Engineer: The target is a PTS EIIB type-4 domain-containing protein from Bacillota: MIMTLRIDERLIHGQVIATWLKSLSISHIIVANDAAAKDEVLQKTLKMVLPPEQKCLMKGVEDAIRILRDPRCDDMRILLVTANPADAYSLVKSVKGIPEVNLANYGSITKAKVQGKVTVSGMVYLDSEDIEATNALIGTGIPVFTQKTPSDPKKKLTHIS

The starting minibinder is: MKSLREYIQEFAEKVFGKPLSPEAADRVAELFYMLFGIDPDEYDPDGLTEYEKDILRRIIKLA

Analyst: All structures and binding effects discussed here are computed predictions, not measurements.

Engineer: Does the binder edit Asp39Tyr improve, impair or maintain binding?

Analyst: It likely maintains binding. Asp39, in a binder loop, has no stable contact, while tyrosine hydrogen-bonds to the backbone of target Ser108. That bond brings no clear benefit, so the starting sequence remains the working design.

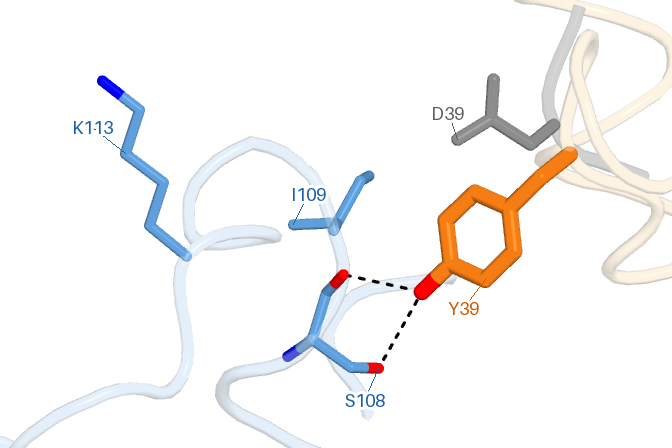
Asp39Tyr near target Ser108, Ile109 and Lys113, with the old side chain gray, the new one orange and target residues blue. Here and below, any dashes link polar atoms that lie close in one sampled model; the text goes by what most predictions agree on, which may be fewer bonds.

Engineer: After Leu31Ser/Phe36Leu/Ile59Leu, does the binder attach better?

Analyst: No, it is predicted to attach far less well. In the working design, Leu31 on helix 2 rests against target Leu42 and Thr45, Phe36 grazes target Arg10, and Ile59 on helix 3 meets target Thr45 and Met48. The mutant cannot be placed reliably. Small, polar serine may give up nonpolar packing, but no edit is isolated.

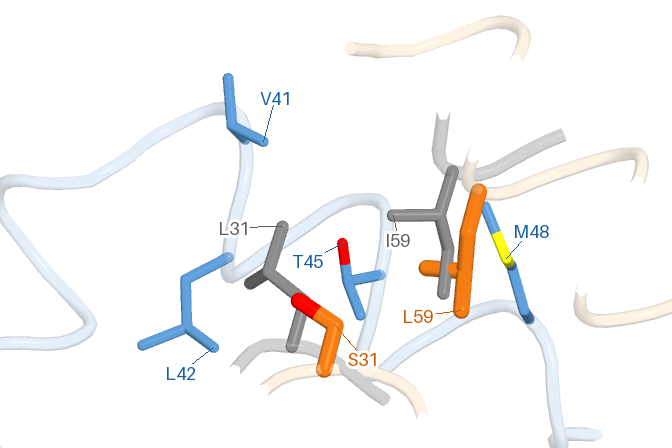
Ile59Leu and Leu31Ser with target Val41, Leu42, Thr45 and Met48.

Engineer: Phe36Ile/Tyr51Ile/Ile55Thr: keep or toss?

Analyst: Toss; predicted binding worsens greatly, and no dependable binding mode emerges. Originally, binder Phe36 only brushes target Arg10, and binder Tyr51 skims target Met48 and Val49. Ile55, on binder helix 3, lies against that methionine, which may be poorly served by a smaller, more polar threonine.

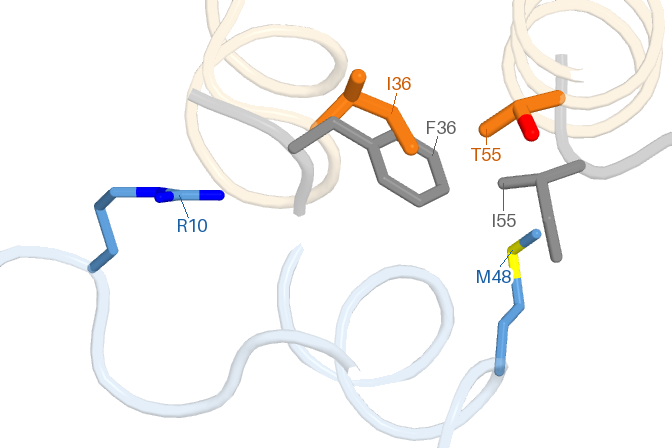
Phe36Ile and Ile55Thr with target Arg10 and Met48.

Engineer: Does Arg27Asn/Met34Glu/Arg58Ile undermine what the working design does well?

Analyst: Yes, it severely undermines predicted binding. On binder helix 2, Arg27 forms a salt bridge with target Asp39 and Met34 leans on target Arg10, while Arg58 on helix 3 touches target Met48. Neutral asparagine cannot keep a salt bridge, but the mutant's placement is too uncertain to assign blame.

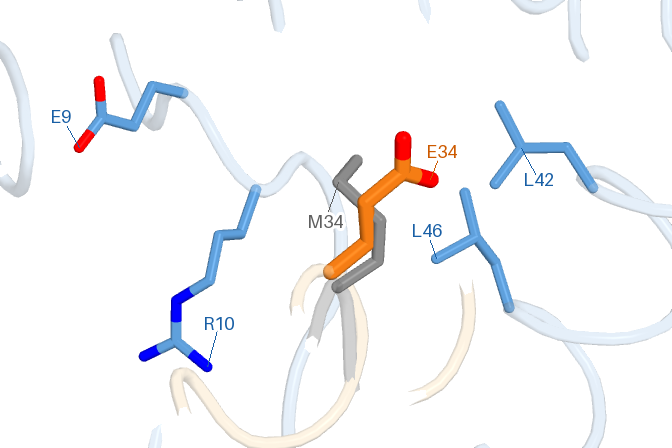
Met34Glu, overlaid on the working design's pose, with target Glu9, Arg10, Leu42 and Leu46.

Engineer: Compared with the working design, has the Glu13Lys mutant improved binding?

Analyst: No, predicted binding is on a par, and the edit is dropped. Neither residue at this position on binder helix 1 holds a target contact, which may be why reversing the charge matters little.

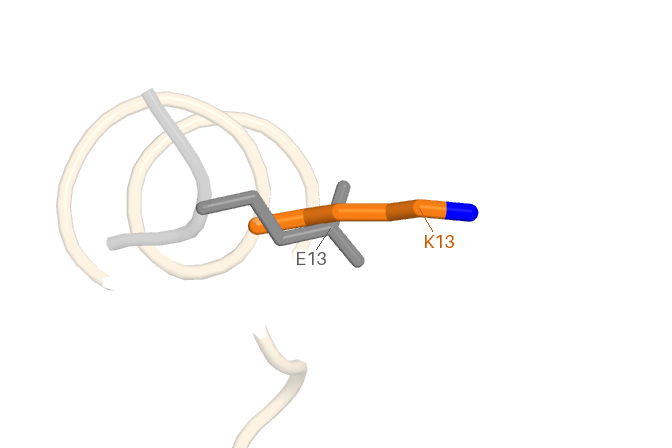
Glu13Lys, with no target residue close enough to draw.

Engineer: What is your estimate for Ile55Leu?

Analyst: It likely impairs binding. Both side chains reach target Met48 from helix 3, so the contacts do not explain the decline. Isoleucine branches closer to the backbone, and that shape may fit better here.

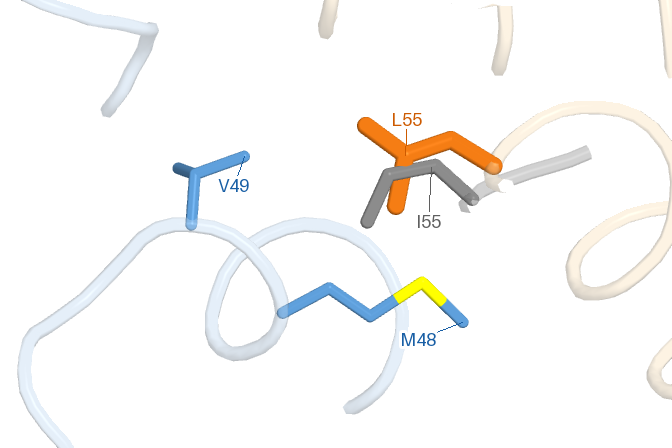
Ile55Leu beside target Met48 and Val49.

Engineer: Does the binder attach better after Leu35Tyr/Ile59Leu/Leu62Glu?

Analyst: No, it is expected to attach much less well, with no trustworthy bound arrangement. Leu35, on binder helix 2, normally nestles among target Thr45, Leu46 and Val49, where tyrosine may be too bulky. On helix 3, Ile59 meets target Thr45 and Met48, and Leu62 meets target Lys44 and Met48. Reshaping one and charging the other could also contribute.

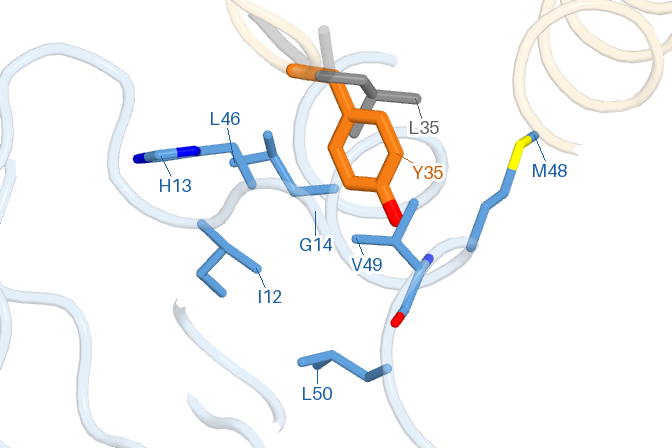
Leu35Tyr, overlaid on the working design's pose, with target residues including Ile12, His13, Leu46 and Val49.

Engineer: Keep or toss Leu31Asn/Tyr51Lys/Leu62Phe?

Analyst: Toss; computed binding is far worse, and the mutant's contacts are uncertain. It replaces the leucine against target Leu42 and Thr45, the tyrosine skimming target Met48 and Val49, and the leucine against target Lys44 and Met48. Added polarity and a rigid ring may both disturb this largely nonpolar fit.

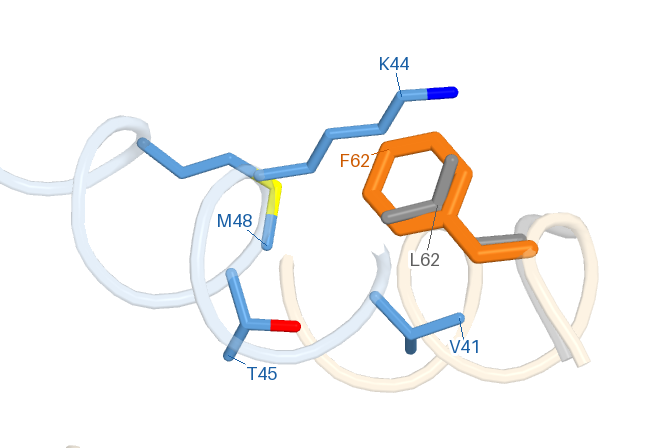
Leu62Phe with target Val41, Lys44, Thr45 and Met48.

Engineer: Does Leu31Asn alone undermine the working design?

Analyst: Yes, predicted binding is worse, though less so than in the triple mutant. Asparagine still touches target Leu42 and Thr45, but its polar amide is probably a poorer partner for them than leucine's hydrocarbon.

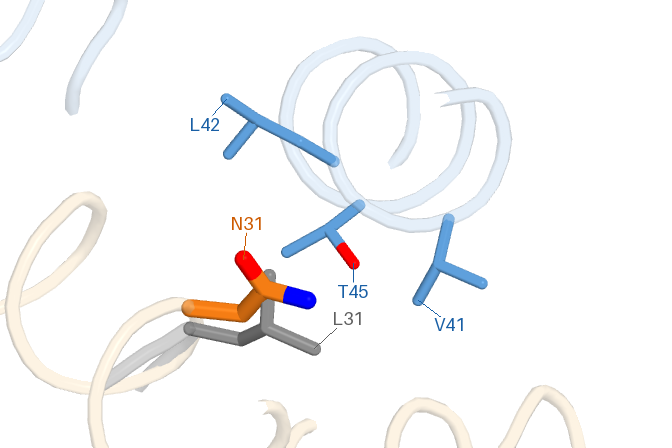
Leu31Asn beside target Val41, Leu42 and Thr45.

Engineer: Against the working design, has Arg27Ile/Leu35Met/Leu62Val improved binding?

Analyst: No, modelled binding has declined sharply, leaving no convincing placement. Isoleucine cannot form arginine's salt bridge to target Asp39. Methionine is more flexible than the leucine against target Thr45, Leu46 and Val49, and valine may fall short of target Lys44 and Met48. Their effects cannot be separated.

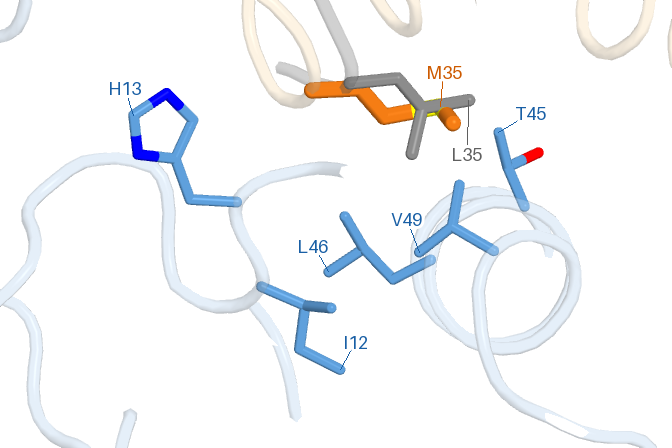
Leu35Met with target Ile12, His13, Thr45, Leu46 and Val49.

Engineer: Estimate whether Leu31Glu/Tyr33Phe/Leu62Asn improves, impairs or maintains binding.

Analyst: It likely impairs binding greatly, and the bound geometry is unresolved. Tyr33, on binder helix 2, lies against target Arg10 and Ile109; phenylalanine keeps its ring but lacks the hydroxyl. The likelier trouble is swapping the leucines facing target Leu42 and Met48 for charged or polar residues.

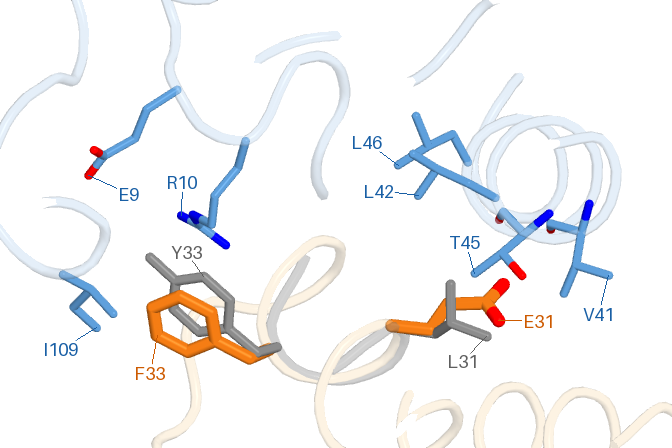
Tyr33Phe and Leu31Glu, overlaid on the working design's pose, with target residues including Arg10, Leu42, Thr45 and Ile109.

Engineer: After Leu35Val/Asp39Tyr/Glu42Thr, does the binder attach better?

Analyst: Yes, it is predicted to attach better, and this becomes the working design. Binder Val35 keeps target Thr45 and Val49 but gives up Leu46. Binder Tyr39 again bonds to the backbone of target Ser108 and now also rests on Ile109. Binder loop position 42 has no lasting contact either way. Since Asp39Tyr alone changes little, the gain seems to need at least one companion edit.

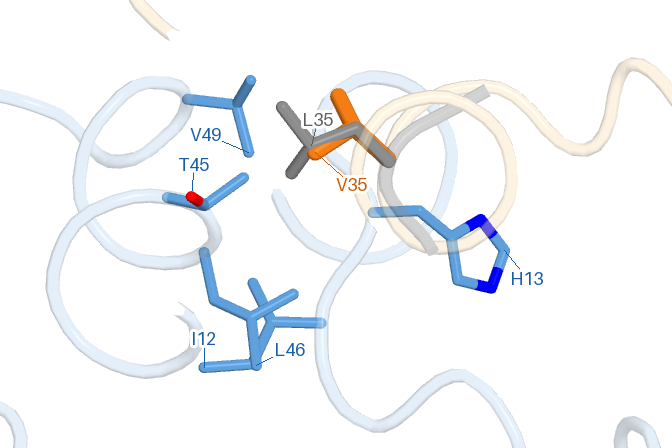
Leu35Val with target Ile12, His13, Thr45, Leu46 and Val49.

Engineer: Ala63Phe: keep or toss?

Analyst: Keep; predicted binding improves, so it joins the working design. The binder's terminal alanine makes no stable contact, whereas phenylalanine reaches target Val41. This plausibly extends the nonpolar interface enough to outweigh binder Val35 losing touch with target Thr45.

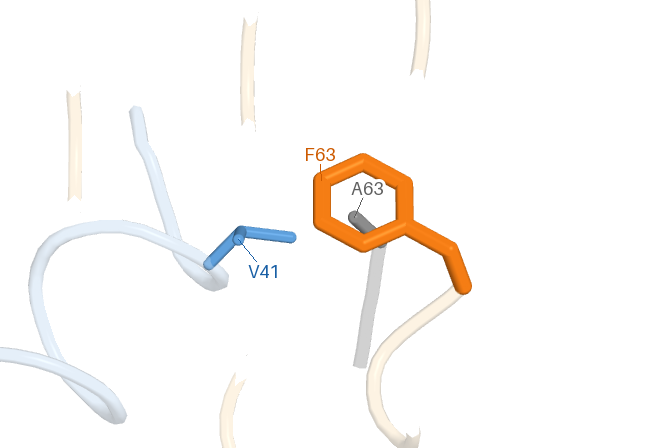
Ala63Phe beside target Val41.

Engineer: Does Gln9Lys/Ile38Leu/Asp46Glu undermine the working design?

Analyst: No, it builds on it, with better predicted binding, and all three edits carry forward. Binder position 9 is in helix 1, and 38 and 46 are in a loop; none contacts the target consistently, before or after. Binder Val35 regains target Thr45, suggesting an indirect effect, but the cause is unclear.

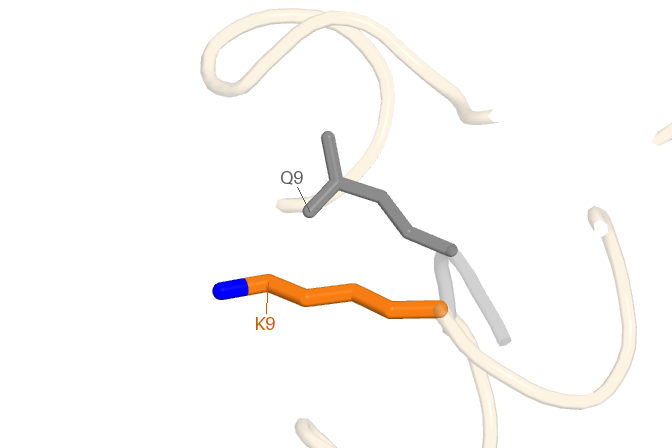
Gln9Lys, with no target residue close enough to draw.

Engineer: Has Arg27Val/Leu31Glu/Phe36Tyr improved binding over the working design?

Analyst: No, expected binding has fallen steeply, and the mutant has no reliable position on the target. Valine cannot pair with target Asp39 as arginine does, glutamate brings charge where leucine meets target Leu42 and Thr45, and tyrosine adds a hydroxyl to the ring grazing target Arg10. Any of these could contribute.

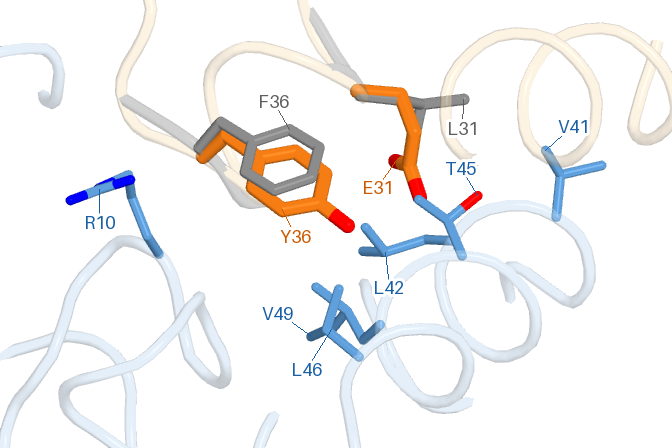
Leu31Glu and Phe36Tyr, overlaid on the working design's pose, with target residues including Arg10, Leu42 and Thr45.

Engineer: Does Leu31Met/Leu62Met/Phe63His improve, impair or maintain binding?

Analyst: It likely impairs binding severely. Binder Met31 keeps target Leu42 and Thr45 and adds Val41, while binder Met62 retains leucine's contacts with target Val41, Lys44 and Met48. Binder Val35 even gains a backbone hydrogen bond to target Arg10. However, histidine hardly reaches target Val41, where phenylalanine sits, and binder Ile59 loses target Met48. Poorer packing along the binder's last helix and tip may outweigh the gains.

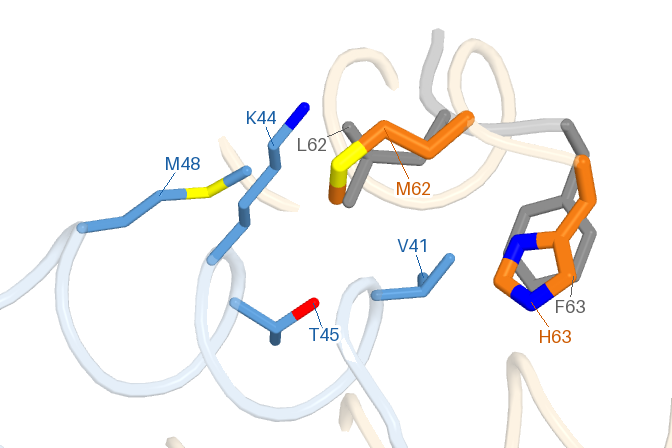
Leu62Met and Phe63His with target Val41, Lys44, Thr45 and Met48.

Engineer: Which design is best overall?

Analyst: The one carrying Gln9Lys/Leu35Val/Ile38Leu/Asp39Tyr/Glu42Thr/Asp46Glu/Ala63Phe, predicted to bind far better than the start through a confidently modelled interface: MKSLREYIKEFAEKVFGKPLSPEAADRVAELFYMVFGLYPDTYDPEGLTEYEKDILRRIIKLF

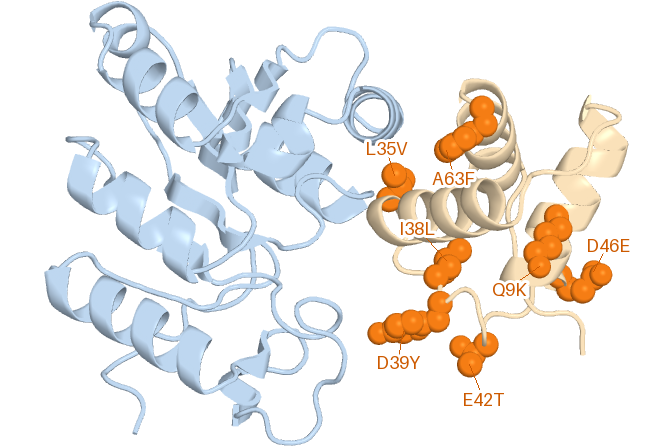
The final complex, with the target pale blue, the binder pale orange and side chains that differ from the start as orange spheres.

Engineer: What does this target want from a binder?

Analyst: The predictions favor well-fitted nonpolar side chains along the target helix bearing Val41, Leu42, Thr45, Met48 and Val49. The binder supplies Leu31 and Val35 from helix 2, Ile55, Ile59 and Leu62 from helix 3, and the terminal Phe63, with Arg58 also resting on target Met48.

Around that patch, they favor a positive binder Arg27 opposite target Asp39, and large side chains, binder Tyr33 and Met34, against target Arg10. Both also make backbone hydrogen bonds with that arginine, and the backbone of binder Val35 bonds to that of target Gly14. Most of these side chains are never changed alone, so their roles are inferred. Binder Tyr39 is retained but is not among the final contacts.

The predictions disfavor polar or charged residues at binder position 31, and combinations that remove Arg27 or Leu62. Nonpolar character alone appears insufficient, since even leucine in place of binder Ile55 weakens predicted binding.